Binder mutations against a peptidase M15A domain

The target is the Peptidase M15A C-terminal domain-containing protein from unclassified Candidatus Gastranaerophilales.

Target sequence: MTHPTVTIENFTIETELQCRCGCKRYNFDNEYLIRLQAFRYLLNKGLTVTSGGRCVKHNKAVGGVDTSCHQCETKKATACDVTNGNCEEIYKKACASGLFNEVIWYVKRNIVHLGLDRNQRGNFFQINK

Starting binder sequence: QKEREIKRKQFEDILIVLSRIASNKENINDSDLSKKERKFRDERLSELPKLSAKIKKKMAKLQ

Structure prediction before any mutation:
């Protein structure tokens, strides 16, 4: 398990960023954490992380593909799902920030996926539903 | 004191990342982009100058 070298603010490792299955795995890409912190300052409003890093078992259990940016066991995670009740604002500002190249607003679930896929050229921005 | 130095480092790290994004070094070249394509890209980065200015201001207040 890689120890983070980047100080994060306004996000709790134990309740938000580590895998929620109980394994407590925490393995995030450092630049992603910097980008997430920058986005928190850009938004200047609270954010709740509903899904952070996921171990292989948990990722499979929630229906994630093996290459998910949330997966943090065999690679460093570069995604979080967030909400604060105004996902339209979160989505629009994320898409205009340059901080993430994978931004998906799941309208019915009321969350926004903030991802940085380093193998992806260009942006994938989607309003799902 | 210690909290101030941690925050300064955080702001410095953020500014380095924002500078890289602004320089388009993470993006494909613009040599073949039309005027419309350049405008669309610029809209996708429209919040970046505001964020950069905000971080610089916050960091200046730490001194």
């Amino acid at each position: 398990m890689t120890h983070p070298t980047v100080t994060i603010e306004n996000f709790t490792i134990e309740t938000e960023l580590q895998c929620r299955c109980g394994c407590k795995r925490y393995n995030f890409d450092n630049e992603y954490l910097i980008r997430l912190q920058a986005f928190r300052y850009l938004l200047n409003k609270g954010l709740t992380v509903t899904s952070g890093g996921r171990c292989v078992k948990h990722n499979k259990a929630v229906g994630g593909v093996d290459t998910s940016c949330h997966q943090c066991e065999t690679k460093k995670a570069t995604a979080c799902d967030v909400t604060n009740g105004n996902c339209e604002e979160i989505y629009k500002k994320a898409c205009a920030s340059g901080l993430f190249n994978e931004v998906i607003w799941y309208v019915k679930r009321n969350i926004v996926h903030l991802g940085l896929d380093r193998n992806q050229r260009g942006n994938f921005f989607q309003i799902n539903k | 004191q210690k909290e101030r130095e941690i925050k300064r480092k955080q702001f410095e790290d953020i500014l380095i990342v924002l500078s890289r994004i602004a320089s388009n070094k993470e993006n494909i070249n613009d040599s073949d982009l039309s005027k419309k394509e350049r405008k669309f890209r610029d809209e996708r980065l429209s919040e970046l100058p505001k964020l950069s200015a905000k971080i610089k201001k916050k960091m200046a207040k730490l001194q």

All structures and binding effects here are computed predictions, and none has been measured.

1. Does F11->V + L51->Q hurt or help binding? Prediction: It hurts badly. Binder F11, in the first helix, rests against target Y41, while L51, in the second, meets target A38, Y41 and L42. The variant has no reliable modelled placement. Shrinking one hydrophobic side chain and making the other polar may strip this patch of its cover.

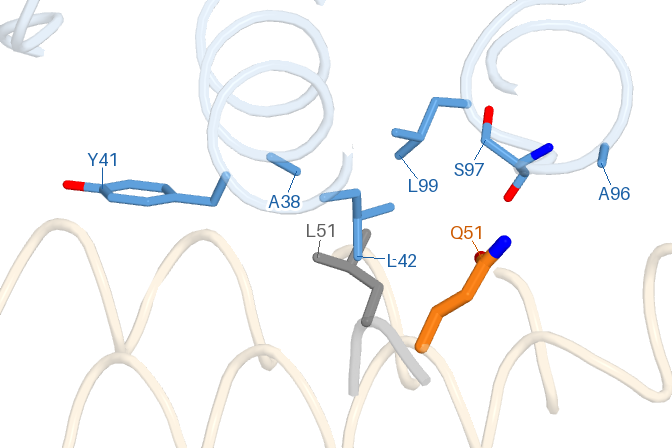
Binder L51->Q near target A38, Y41 and L42, with the old side chain gray, the new one orange and target residues blue. Here and below, any dashes link polar atoms that lie close in one sampled model; the text goes by what most predictions agree on, which may be fewer bonds.

2. Is I14->F + E47->D beneficial, detrimental or neutral? Prediction: Strongly detrimental, with no dependable docking position. Binder I14 nestles among target I34, Q37, A38 and Y41, where a ring may be too bulky. E47 touches target L42 and A96, which a shorter aspartate might not reach. Either mutation could be responsible.

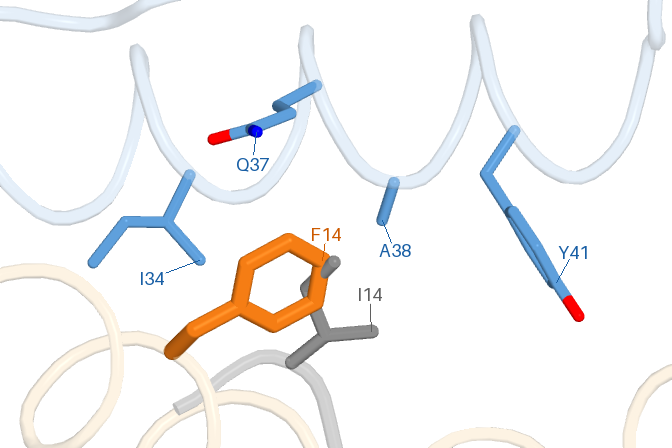
Binder I14->F beside target I34, Q37, A38 and Y41.

3. Does Q10->M + F40->M improve on the best design so far? Prediction: Yes, an improvement, and both mutations are kept. Binder Q10 hydrogen-bonds to target Y41, whereas methionine lies across I8, E9, Q37 and Y41. Position 40 has no steady contact either way, and binder R44 gains a backbone hydrogen bond to target G98. Broader packing at position 10 is a plausible cause, though it is not tested alone.

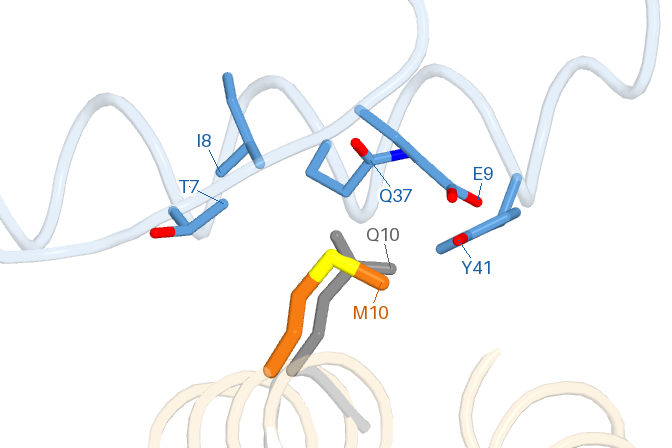
Binder Q10->M among target I8, E9, Q37 and Y41.

4. How does E26->K + K54->R affect binding? Prediction: Positively, most likely, and both are carried forward. Binder K26 only grazes target R121, and R54 keeps lysine's hydrogen bond to the target Y41 backbone. Elsewhere, binder M40 reaches target C95 and A96, while V17 loses target I34 and I21 loses R35. These mixed changes do not clearly explain the gain.

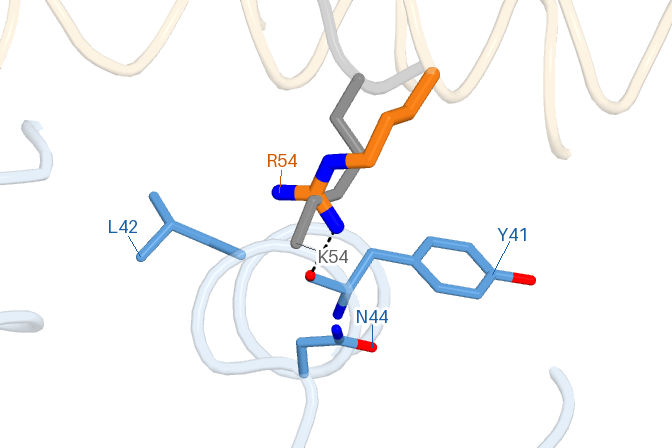
Binder K54->R near target Y41, L42 and N44.

5. Does D13->P + R20->H help or hurt? Prediction: It hurts severely, leaving the binder's placement uncertain. Binder D13 lies against target I34, and R20 forms a salt bridge with target E31, despite the like charge of R35 nearby. Proline may disrupt the first helix, and a shorter, mostly neutral histidine is unlikely to preserve the bridge.

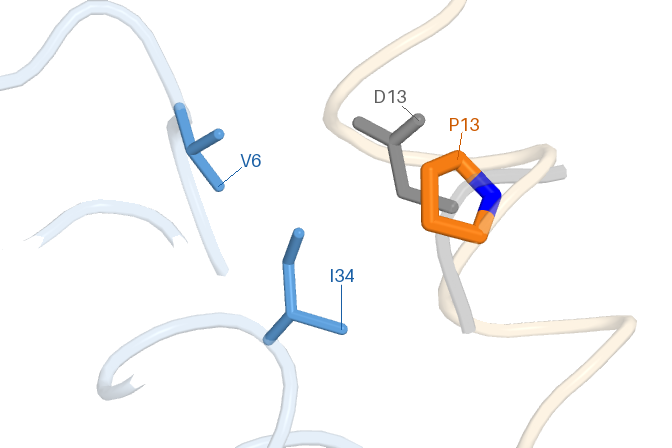
Binder D13->P near target V6 and I34.

6. Which label fits L48->I: beneficial, detrimental or neutral? Prediction: Neutral, so leucine stays. Binder L48 merely brushes target L42 and S97, and isoleucine makes no steady contact. This second-helix position appears to contribute little directly.

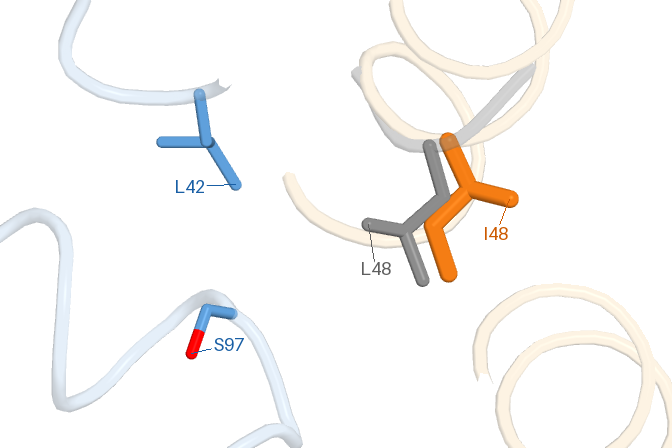
Binder L48->I near target L42 and S97.

7. Is I6->K + K7->L an advance on the best design so far? Prediction: No, roughly equal, and it is not adopted. Binder position 6 touches target T7 with either side chain. L7 trades a salt bridge with target E9 for simple packing, and binder M10 also reaches T7. The bridge seems dispensable, or the new contacts offset its loss.

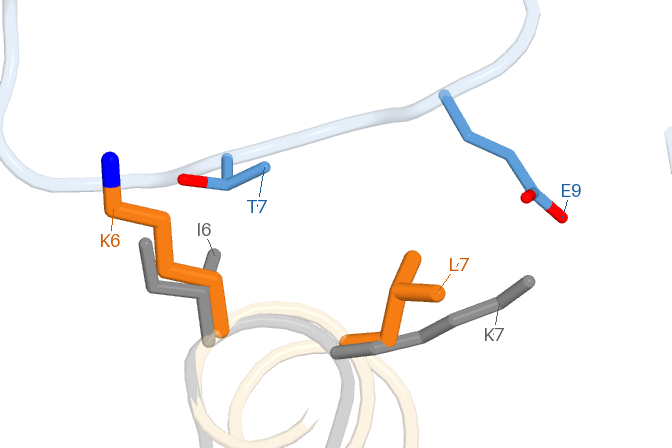
Binder I6->K + K7->L beside target T7 and E9.

8. What is the impact of R44->H? Prediction: Positive, most likely, and it joins the best design so far. Both binder side chains lie along the target's A96, S97 and G98, but the hydrogen bond moves from the backbone of A96 to that of C95. Binder V17, I21 and L51 regain target I34, R35 and A38, respectively, and R20 is no longer close to positively charged R35, although some other packing is lost. Compact histidine may let both helices settle better.

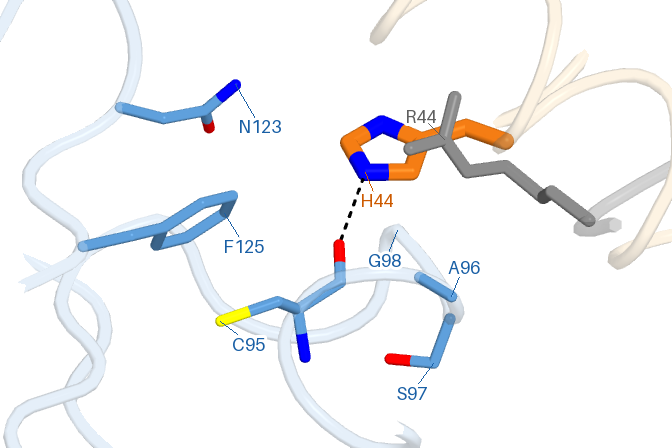
Binder R44->H beside target C95, A96, S97 and G98.

9. Is binding helped or hurt by D13->T + L51->R? Prediction: Hurt greatly, and no trustworthy complex emerges. Binder D13 touches target I34, while L51 covers target A38 and L42. Arginine would put a charge on that nonpolar patch, and threonine is less suited to a helix, so both may contribute.

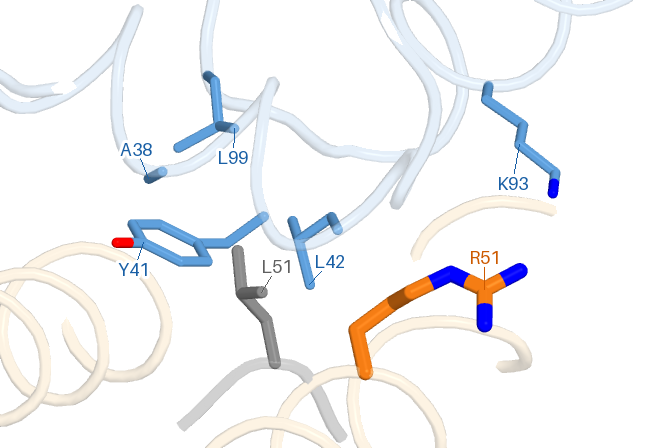
Binder L51->R near target A38, Y41 and L42.

10. Should I14->E + L51->D be called beneficial, detrimental or neutral? Prediction: Highly detrimental, with the binding position unresolved. Binder I14 and L51 together cover target I34, A38, Y41 and L42. Burying acidic groups against this largely hydrophobic helix face would probably cost too much in lost contact with water.

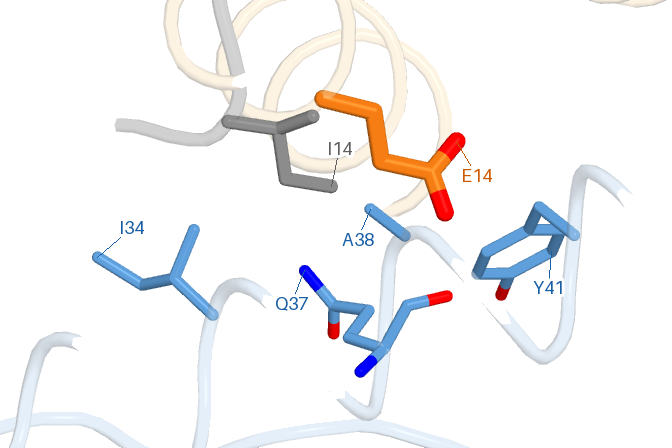
Binder I14->E beside target I34, A38 and Y41.

11. Does H44->Y + R54->K beat the best design so far? Prediction: No, a step backward. Binder Y44 keeps histidine's contacts and adds a hydrogen bond to target N123. K54 still bonds to the target Y41 backbone but no longer to that of L42, and binder E43 loses target A96. The added bond is evidently not enough, though neither mutation can be singled out.

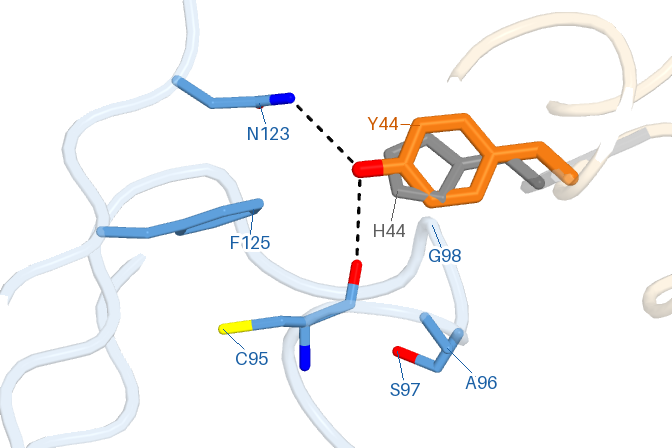
Binder H44->Y near target C95, A96, G98 and N123.

12. How much does K25->F + R54->L change binding? Prediction: Negligibly, most likely, and neither is kept. Binder F25 settles against target G98, which lysine only skims. L54 gives up the hydrogen bonds to the target Y41 and L42 backbone, and binder I14 loses target A38. Either those bonds matter little or the new ring compensates.

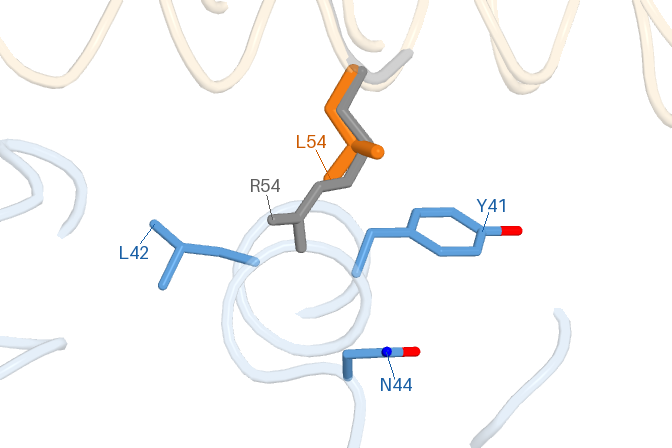
Binder R54->L near target Y41, L42 and N44.

13. Does I21->R hurt or help? Prediction: It hurts. Binder I21, in the first helix, leans on target R35. Arginine keeps that contact and adds a hydrogen bond to the target G98 backbone, but brings positive charges together. Repulsion from R35 probably outweighs the new bond.

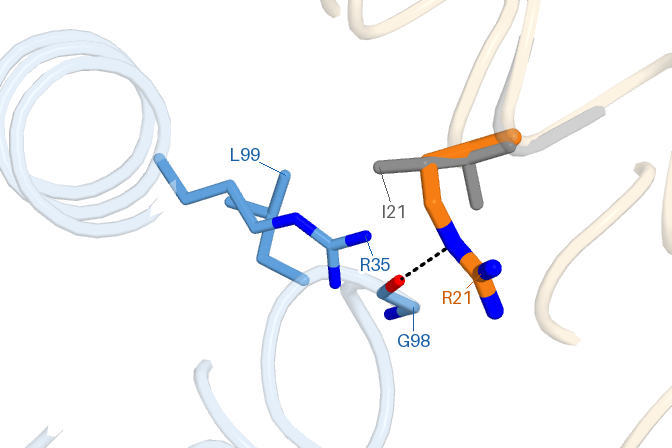
Binder I21->R near target R35, G98 and L99.

14. Is L51->V best labelled beneficial, detrimental or neutral? Prediction: Neutral, and leucine remains. Binder V51 still touches target L42 but no longer reaches A38. A smaller aliphatic side chain seems sufficient, which suggests that nonpolar character matters more here than leucine's full reach.

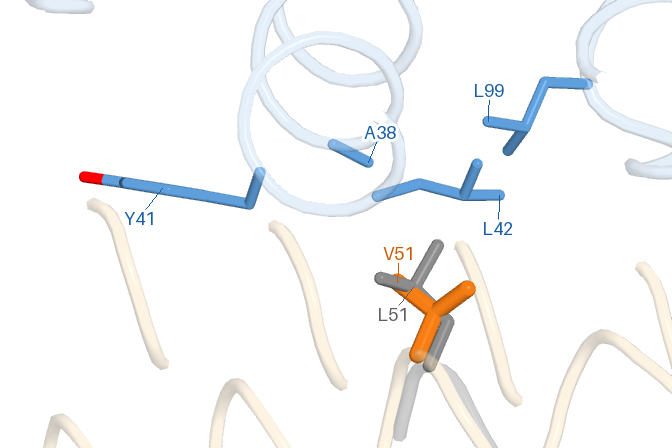
Binder L51->V near target A38, Y41 and L42.

15. Is F11->Q + L51->Y an improvement on the best design so far? Prediction: No, a large step backward. Binder Q11 scarcely reaches target Y41, and Y51 keeps target L42 but loses A38. The binder shifts, taking M10 off target E9 and Y41, and E43 off A96. Losing the ring at position 11, crowding at 51, or both may unseat it.

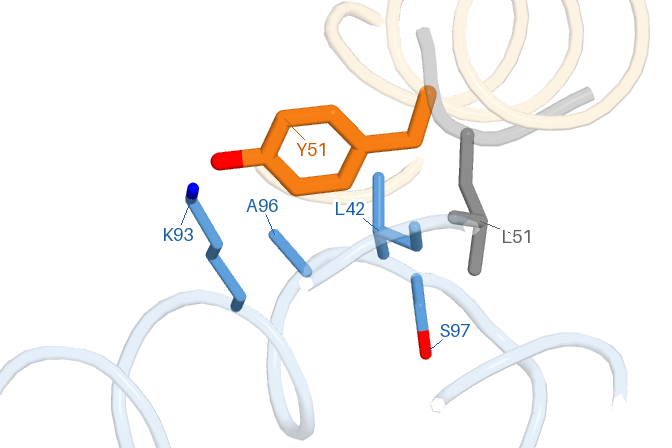
Binder L51->Y near target L42, A96 and S97, with the old binder overlaid on the new pose.

16. What effect does L18->F have on binding? Prediction: Negative, most likely. Binder L18, in the first helix, only grazes target L99, whereas phenylalanine presses on both A38 and L99. Binder R54 gains packing with target L42, but L51 loses A38. The ring may crowd the space between the helices even as it adds contact.

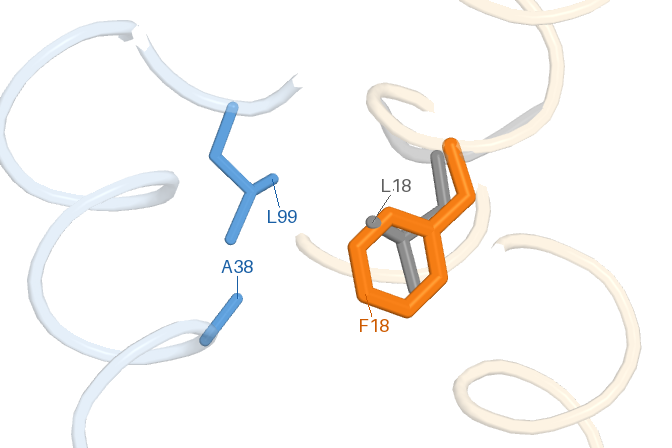
Binder L18->F beside target A38 and L99.

17. Does I55->Y + K58->R help or hurt binding? Prediction: It hurts substantially. Binder I55 and K58, late in the second helix, both flank target Y41. The variant docks differently, with Y55 touching target L99 and hydrogen-bonding to the backbone of S97, G98 and L99, and R58 skimming S97 and G98. The larger side chains may not fit the original arrangement around Y41.

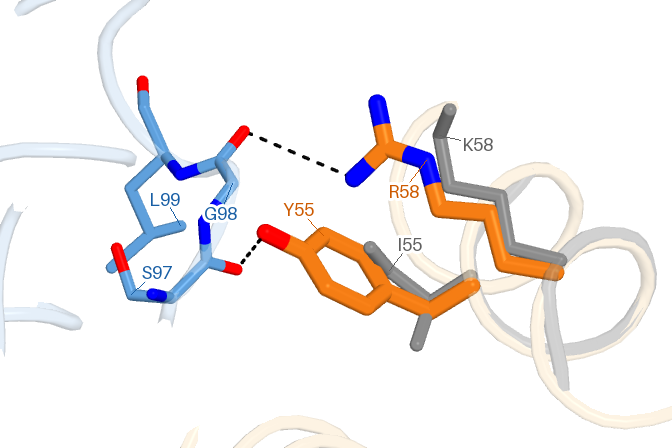
Binder I55->Y + K58->R near target S97, G98 and L99, with the old binder overlaid on the new pose.

The best design overall is variant 8, carrying Q10->M + E26->K + F40->M + R44->H + K54->R. It is predicted to bind far better than the starting binder, with a confidently modelled interface.

Final binder sequence: QKEREIKRKMFEDILIVLSRIASNKKNINDSDLSKKERKMRDEHLSELPKLSARIKKKMAKLQ

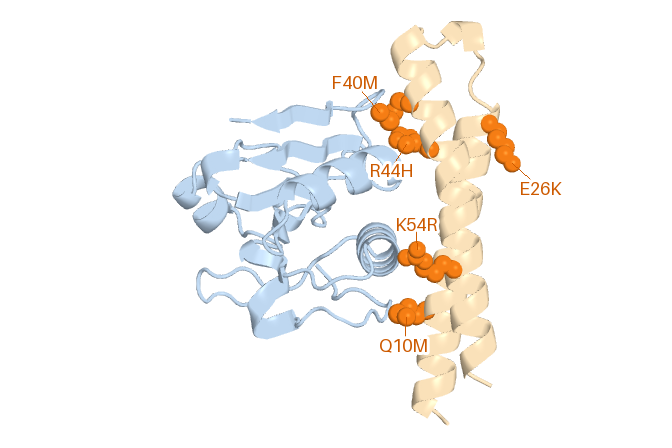
The final complex, with the target pale blue, the binder pale orange and side chains that differ from the start shown as orange spheres.

The predictions favor nonpolar cover for the target helix bearing I34, A38, Y41 and L42. Binder M10, F11, I55 and the aliphatic stem of K58 surround target Y41, while I14, V17 and leucine or valine at 51 cover the neighboring surface. Along the target's C95 to G98 stretch, they favor histidine over arginine at binder position 44. Near target R35, they prefer isoleucine to arginine at binder position 21. Binder R20 pairs with target E31, though its value is never isolated, and positions 6, 7, 48 and 54 look more tolerant.

The predictions argue against phenylalanine at binder position 18 and added positive charge beside target R35. On evidence from paired mutations only, they also discourage polar or charged residues at 11, 14 and 51, rings at 14, 51 and 55, and proline in the first helix. An extra hydrogen bond or contact does not by itself improve predicted binding.